Computational redesign of a minibinder against flavodoxin

The target is flavodoxin from Tritrichomonas foetus.

Target sequence: MSKVLIVYYSRPGENLFGAGTKILKVGNTKIVAETLHNLLNCDIVEIESNKKYPTTFKECRKEALEEKMKQYRPEIQISVDITKYEMIFLGYPIWCETVPMSILTFLEKYDFTGKKIAPFCTHEGSEWGTSLSDIQMSAKGATILQGLSIEGTSRNNCEFDLLNWINTLMI

Starting binder, 84 residues: QELRAALQATVVARLLQRYGFDVEVVEERDPSGRTVYRFELEGAEARVSEEEIEEIFRRNGGAPGAFVLLLEVARRLYEARARR

Modelled complex:
Amino acid sequence: MSKVLIVYYSRPGENLFGAGTKILKVGNTKIVAETLHNLLNCDIVEIESNKKYPTTFKECRKEALEEKMKQYRPEIQISVDITKYEMIFLGYPIWCETVPMSILTFLEKYDFTGKKIAPFCTHEGSEWGTSLSDIQMSAKGATILQGLSIEGTSRNNCEFDLLNWINTLMI
Amino acid sequence: QELRAALQATVVARLLQRYGFDVEVVEERDPSGRTVYRFELEGAEARVSEEEIEEIFRRNGGAPGAFVLLLEVARRLYEARARR
């Protein structure tokens, strides 16, 4: 799998979880991304925001909404040479019915001409929101493949969903 | 097409492992330079070419193709073990 890369953003701490909130030692998206990494044995990188989001869900949501409304692009830390990859699995939690703005910072930093992006998201009921269209708009030149949406409460039981999804990808 | 065959061979190996078979898969080149996937189970070997994988999926589509490939790998491994 030398031509496959997993790129993801994940936030641990207090998150929506089922009908309430839960303090997560490891974010839901990171667990799913690591499961995918173990299945494929491919390269994996985490997007780290320079910004420290608030630790409570309520304050983090307020900040995420402000970023979305202003179309702000938070600075990120990631070091990857995407030119060696043909396919990128892009993982993110749904924030305010779309991607975290850090995902858009990443996408706008690179040229994805000739590359395929397979998005996967974690959510607690919102499904995709507008995240797929936002990814399409920011990922210049990419072919956006069919995605997989996973409820965060199912993060530890997603292996078969990941395998089935990979089987159905139109590469 | 090469990426699809590599992903599908990996998925088949993972499914067999989940069913309790300690299968490994390795990508190889045959003498003609074609890509071949060698599945190993307890000393038995089965090979499926990239071209065979692509043909299976071309004829059957995603999920049916994955099932056909799984059964073919299992059949070849079974036959290889029976000869030992």

Every structure and outcome below was computed by a model, and none has been tested at the bench.

1. The first swap was Arg14Asn, in the binder's first helix. Arg14 hydrogen-bonded through its side chain to the backbone of the target's Asn38 and Leu39, and its long chain also lay against Leu39 and Leu163. The mutant was predicted to bind less tightly than the starting design, which stayed in place. Asn14 kept a hydrogen bond to the backbone of Leu39 but lost Leu163, and the binder's Leu7 and Thr10 both lost Leu40. Asparagine is probably too short to do both of arginine's jobs.

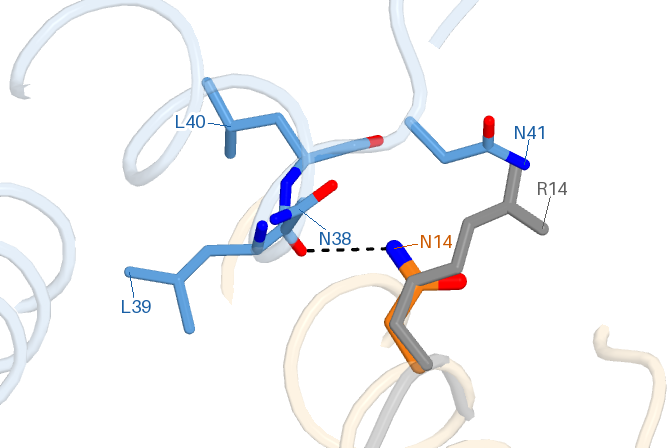
Close-up of Arg14Asn, the old binder laid onto the new pose, with the old side chain in gray, the new one in orange and the target's Asn38, Leu39, Leu40 and Asn41 in blue. Throughout, dashed lines are the polar contacts of just the one model drawn; the text follows the consensus of the predictions, so the two can differ.

2. Next came Leu3Ile/Leu7Ile, two swaps near the start of the same helix. Leu3 rested on the target's Met87 and Ile171, and Leu7 on Met1, Leu40 and Ile166. The double mutant looked like neither a better nor a worse binder than the best design so far in the predictions, so neither swap was kept. Ile3 held Met87 and picked up Lys3 and Glu86 in place of Ile171, while Ile7 held Met1 and Leu40 but let go of Ile166. Isoleucine is as large and as nonpolar as leucine, which may be why so little changed overall.

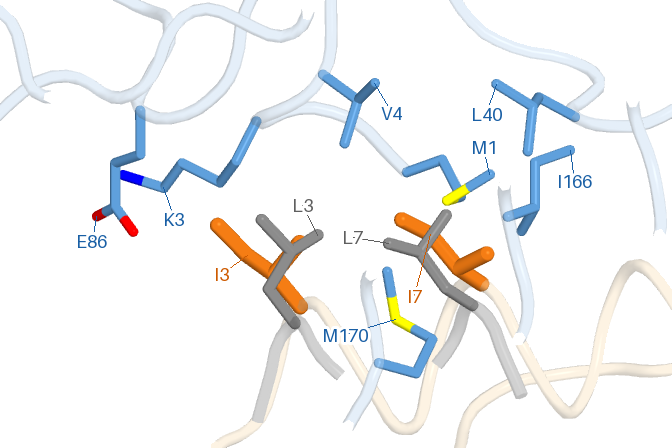
Close-up of Leu7Ile and Leu3Ile with the target's Met1, Lys3, Val4, Leu40, Glu86, Ile166 and Met170.

3. Leu7Val/Gln8Arg paired a swap at Leu7, still seated on the target's Met1, Leu40 and Ile166, with one at its neighbor Gln8, which made only slight contact with Ile166 and Asn167. With both in place, the binder appeared to underperform the best design so far by a wide margin, as modelled, and it was dropped. The model could not settle on a trustworthy placement, so there are no new contacts to read. Valine offers less nonpolar surface than leucine and arginine adds a charge; either might have hurt, and the pair cannot be separated.

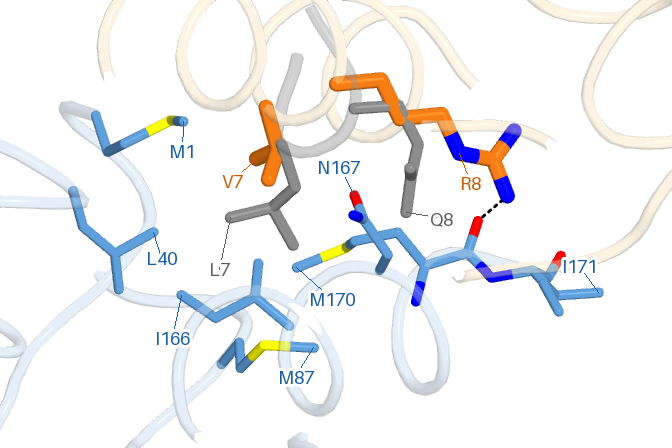
Close-up of Leu7Val and Gln8Arg with the target's Met1, Leu40, Met87, Ile166, Asn167, Met170 and Ile171.

4. Leu7Tyr/Ala66Leu put larger side chains at Leu7, with the same three target neighbors as before, and at Ala66, a loop residue resting on the target's Asn167. The mutant's engagement with the target was predicted to fade badly, and the best design so far was unchanged. Again no reliable pose emerged. Tyrosine is bulkier than leucine and carries a polar hydroxyl, which may suit a nonpolar site poorly, but Leu66 could share the blame.

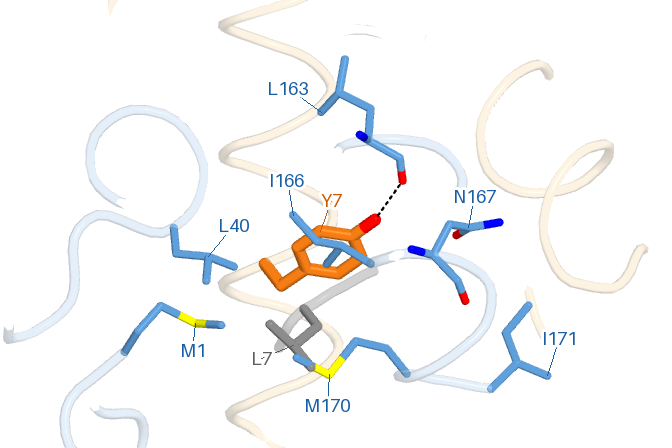
Close-up of Leu7Tyr with the target's Met1, Leu40, Leu163, Ile166, Asn167, Met170 and Ile171.

5. Leu3Phe was tried alone. Leu3 sat against the target's Met87 and Ile171. The mutant was predicted to be a far looser binder than the best design so far, and the swap was not carried forward. The modelled position of Phe3 could not be trusted, so the contacts explain nothing directly. Size is a reasonable suspect: phenylalanine is bulkier than leucine, whereas the similarly sized isoleucine had been tolerated here alongside Leu7Ile.

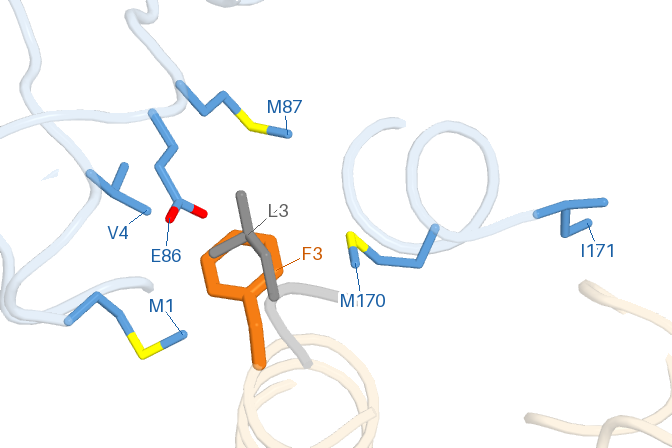
Close-up of Leu3Phe with the target's Met1, Val4, Glu86, Met87, Met170 and Ile171.

6. Val11Ile was another single swap, in the middle of the first helix, where Val11 touched the target's Leu163 and Ile166. The mutant looked like a better binder than the best design so far, by prediction, and Ile11 was carried forward. The binder shifted on the target. Ile11 now met Leu39, Leu40 and Leu163, while the binder's Arg4 and Gln8 gained hydrogen bonds to Asn167. In exchange, Arg14 lost its bond to the backbone of Leu39, and Leu15 lost Phe160 and Leu163. The extra carbon of isoleucine probably adds useful nonpolar contact.

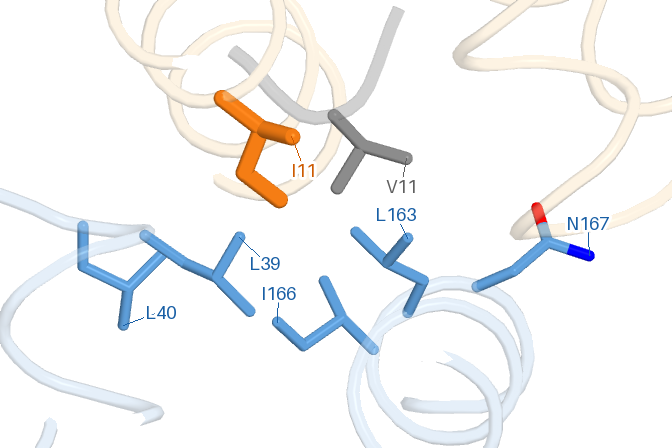
Close-up of Val11Ile with the target's Leu39, Leu40, Leu163, Ile166 and Asn167.

7. Ala6Leu/Gly61Ser joined a helix swap to a loop swap. Ala6 lay against the target's Met1, and Gly61 only grazed Asn167. With both in place, the binder was predicted to underperform the best design so far, which stayed as it was. Leu6 still touched Met1, but Ser61 had no lasting contact, and Arg4 and Gln8 lost their interactions with Asn167. The larger leucine may have disturbed a close fit beside Met1, though the two swaps were never tested apart.

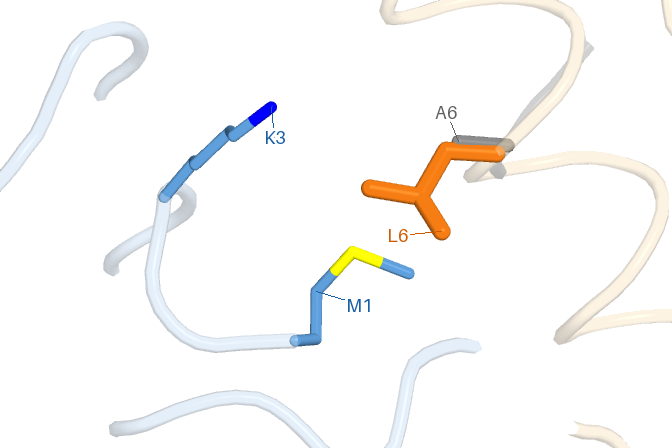
Close-up of Ala6Leu with the target's Met1 and Lys3.

8. Leu15Phe/Val68Pro changed a residue in the first helix and one in the third. In the shifted pose Leu15 made only slight contact with the target's Leu39, and Val68 had no lasting contact at all. The mutant's engagement with the target was predicted to strengthen, and both swaps were carried forward. The binder shifted again: Phe15 settled against Phe160, Leu163 and Asn167, Ile11 reached Asn167, and Arg14 recovered its hydrogen bond to the backbone of Leu39. Arg4 lost Asn167 and Leu7 lost Leu40. A broad aromatic ring probably suits the nonpolar patch around Phe160 and Leu163. Pro68 touched nothing on the target, so any effect it had would be indirect.

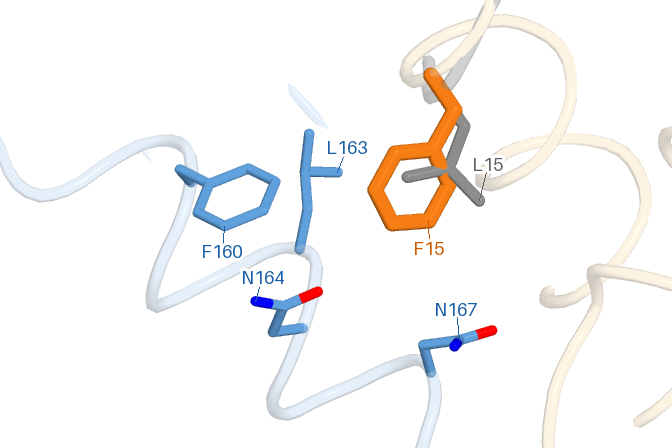
Close-up of Leu15Phe, the old binder laid onto the new pose, with the target's Phe160, Leu163, Asn164 and Asn167.

9. Ile11Ala trimmed the side chain that now lay on the target's Ile166 and Asn167. The mutant was predicted to be a far looser binder than the best design so far, and Ile11 stayed. Ala11 kept Ile166 but lost Asn167. The pose shifted, with Arg14 losing its hydrogen bond to Leu39 and its contact with Leu163, while Leu7 regained Leu40 and added Met87. Alanine likely leaves too little nonpolar surface at this central position.

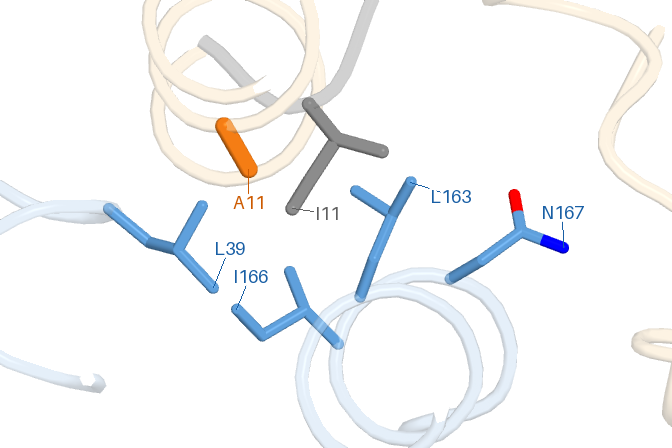
Close-up of Ile11Ala with the target's Leu39, Leu163, Ile166 and Asn167.

10. Ile11Tyr/Phe15Leu altered two neighboring contacts: Ile11, on the target's Ile166 and Asn167, and Phe15, on Phe160, Leu163 and Asn167. The double mutant looked like a far worse binder than the best design so far, as computed, and was set aside. No dependable pose came out of the model. Tyrosine is larger and more polar than isoleucine, and the return to leucine removes the aromatic ring; the trial cannot say which mattered more.

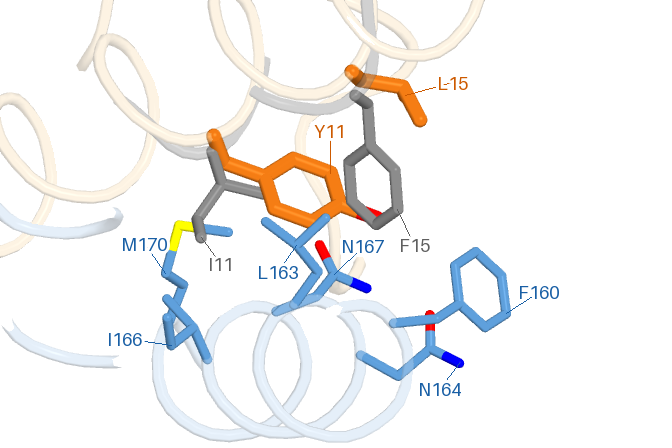
Close-up of Ile11Tyr and Phe15Leu with the target's Phe160, Leu163, Asn164, Ile166, Asn167 and Met170.

11. Leu3Ser/Ile11Leu changed Leu3, on the target's Met87 and Ile171, together with Ile11, on Ile166 and Asn167. With both in place, the binder was expected to fall far short of the best design so far, which was retained. Its placement was again too uncertain to interpret. Serine is small and polar, a likely poor match for Met87 and Ile171. Leucine is close to isoleucine in size but branches differently, and its share of the loss is unknown.

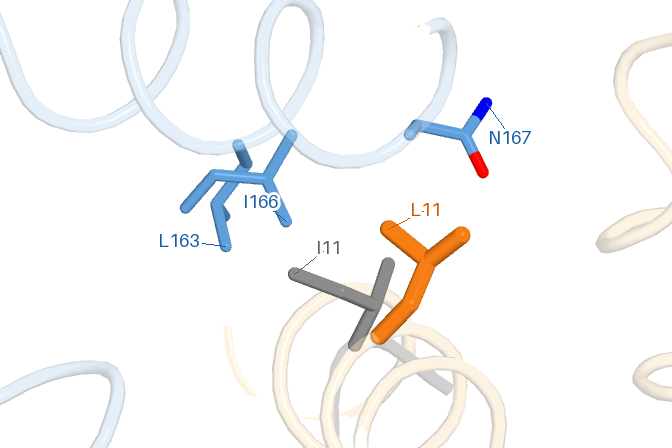
Close-up of Ile11Leu, the mutant laid onto the earlier design's pose, with the target's Leu163, Ile166 and Asn167.

12. Glu2Asp/Arg18Met paired a swap near the start of the chain with one further along the first helix. Glu2 made only slight contact with the target's Lys3. Arg18 formed a salt bridge with Glu159 and also lay on Phe160 and Leu163. The mutant's engagement with the target was predicted to improve, and both swaps were carried forward. Met18 gave up the salt bridge but kept Phe160 and Leu163, while Asp2 made no steady contact. A flexible, uncharged side chain may simply suit that nonpolar surface better, though Asp2 was not tested separately.

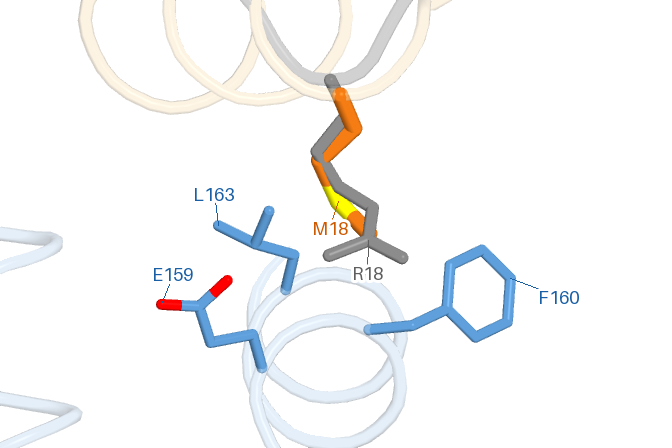
Close-up of Arg18Met with the target's Glu159, Phe160 and Leu163.

13. Arg4Val/Gly65Asn affected two hydrogen bonds. Arg4, in the first helix, bonded through its side chain to the backbone of the target's Ile171, and Gly65, in a loop, shared a backbone-to-backbone bond with Asn167. The mutant was predicted to bind more loosely than the best design so far, and neither swap was kept. Val4 lay against Ile171 but cannot make a side-chain hydrogen bond, and Asn65 only grazed Asn167. Leu3 also lost Ile171, and Phe15 lost Asn167. The loss of both bonds is a plausible cause, with no way to divide it.

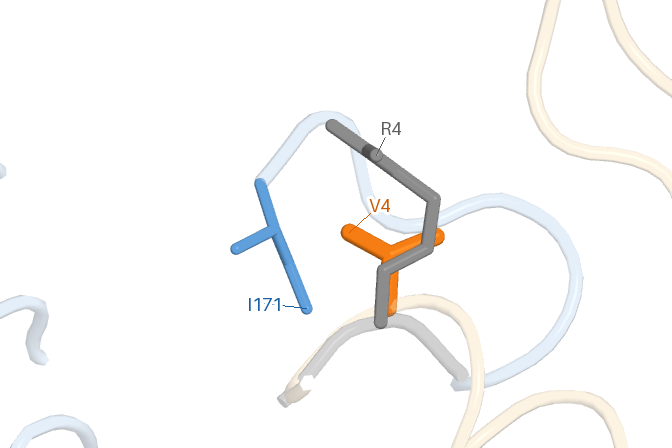
Close-up of Arg4Val with the target's Ile171.

14. Phe15Ser/Pro64Ser replaced two nonpolar residues with small polar ones. Phe15 rested on the target's Phe160, Leu163 and Asn167, and the loop residue Pro64 on Thr168 and Met170. The mutant looked like a much worse binder than the best design so far in the predictions, and both original residues stayed. The model gave no pose worth reading. Serine at position 15 probably forfeits most of the nonpolar contact the ring supplied, but Ser64 may have contributed.

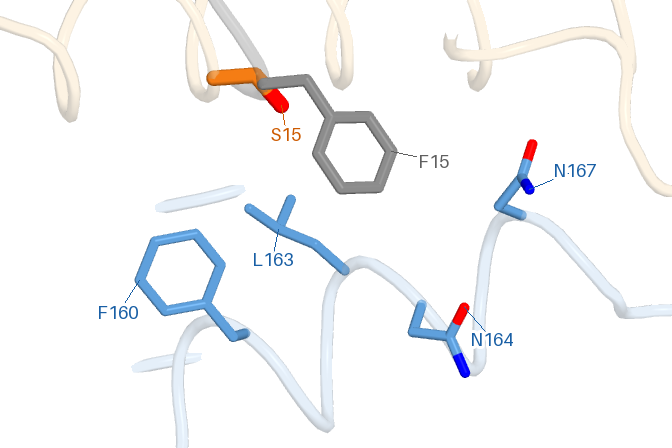
Close-up of Phe15Ser with the target's Phe160, Leu163, Asn164 and Asn167.

15. Arg4His tested position 4 alone, where Arg4 held the backbone of the target's Ile171 with a side-chain hydrogen bond. With histidine in place, the binder was predicted to underperform the best design so far, and Arg4 remained. His4 made only slight contact with Ile171, and the bond was gone. Histidine is shorter than arginine, which probably explains the lost reach.

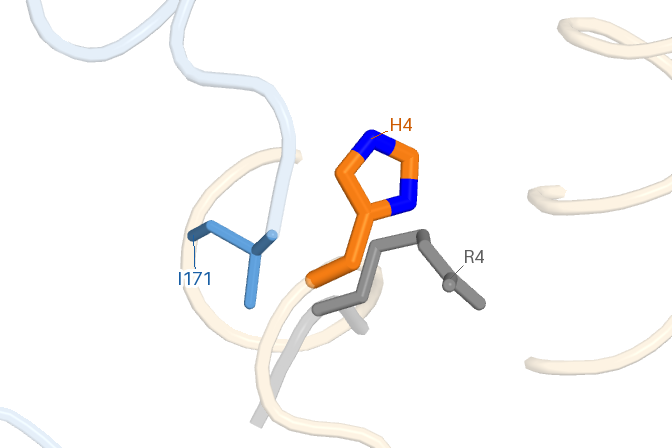
Close-up of Arg4His with the target's Ile171.

16. Arg14Asp returned to the arginine that bonded to the backbone of the target's Leu39 and lay on Leu39 and Leu163. The mutant's engagement with the target was predicted to weaken, so Arg14 was kept. Asp14 still touched both leucines, and Ile11 gained Leu163, but the hydrogen bond disappeared. Aspartate is shorter and carries the opposite charge, and the missing bond is the likeliest cost.

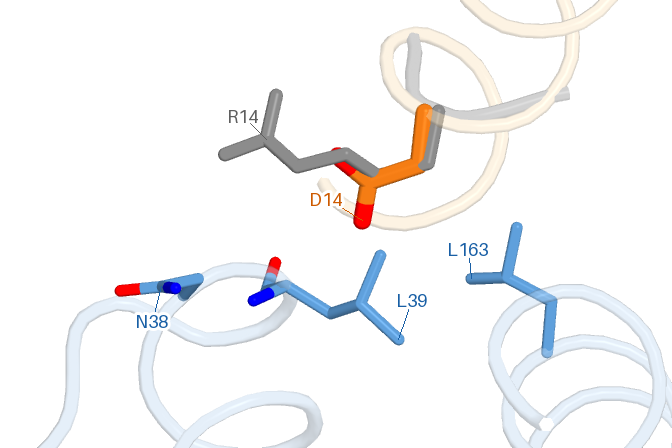
Close-up of Arg14Asp with the target's Asn38, Leu39 and Leu163.

17. The last trial, Arg4Leu/Met18Tyr, changed Arg4, still bonded to the backbone of the target's Ile171, and Met18, lying on Phe160 and Leu163. The mutant was predicted to be a looser binder than the best design so far, and neither swap was adopted. Leu4 moved to Met170 without a hydrogen bond, and Tyr18 kept Phe160 but lost Leu163. Leu7, Gln8 and Ile11 gained contacts, yet Leu3 lost Ile171 and Ile11 lost Asn167. Losing Arg4's bond may have mattered most, but the trial does not isolate it.

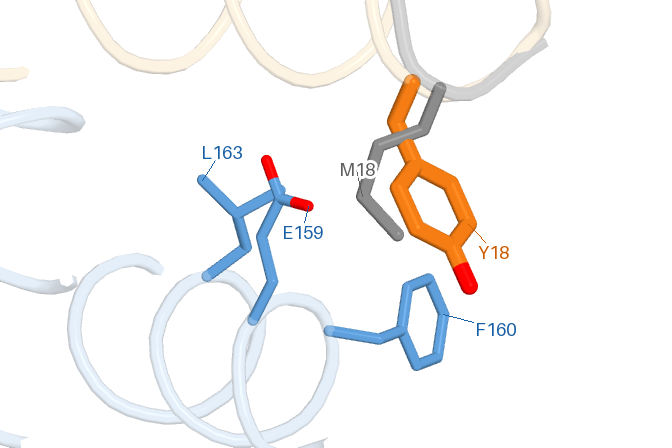
Close-up of Met18Tyr with the target's Glu159, Phe160 and Leu163.

The overall best was therefore the mutant from trial 12, which carries Glu2Asp, Val11Ile, Leu15Phe, Arg18Met and Val68Pro. It was predicted to bind far better than the starting design.

Final binder: QDLRAALQATIVARFLQMYGFDVEVVEERDPSGRTVYRFELEGAEARVSEEEIEEIFRRNGGAPGAFPLLLEVARRLYEARARR

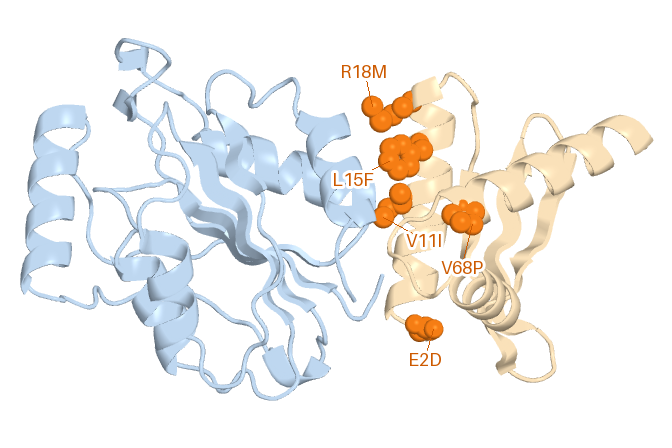
The whole final complex, target in pale blue and binder in pale orange, with the side chains that differ from the start as orange spheres.

What the predictions favor for this target is a first helix with a nonpolar face and an arginine toward each end of the contact. Position 11 wants a mid-sized, branched nonpolar side chain: isoleucine surpassed valine, and alanine was far worse. Tyrosine and leucine also appeared in failed pairs, so the case against them is weaker. Position 15, facing the target's Phe160 and Leu163, seems to want an aromatic ring, although phenylalanine arrived with Pro68. Position 18, on the same patch, seems to favor methionine over arginine, with the caveat that Asp2 came along.

Positions 3 and 7, near the target's Met1 and Met87, are best kept as leucine. Isoleucine at both was about as good, while phenylalanine at position 3 was far worse. Valine and tyrosine at position 7 failed badly too, but only alongside other swaps. Alanine at position 6 looks preferable to leucine beside Met1, again on paired evidence.

The arginines earn their place through hydrogen bonds to the target's backbone. At position 14, asparagine and aspartate were each worse alone; at position 4, histidine was worse alone, and valine and leucine were worse in pairs. In the loop, Pro64 and Gly65 are safest left as they are, since each was changed only in a losing pair.

The things to avoid are small or polar side chains on the nonpolar face, extra bulk at position 3, and short replacements for Arg4 and Arg14. A salt bridge is not always worth protecting: the one to the target's Glu159 was given up in a mutant predicted to bind better.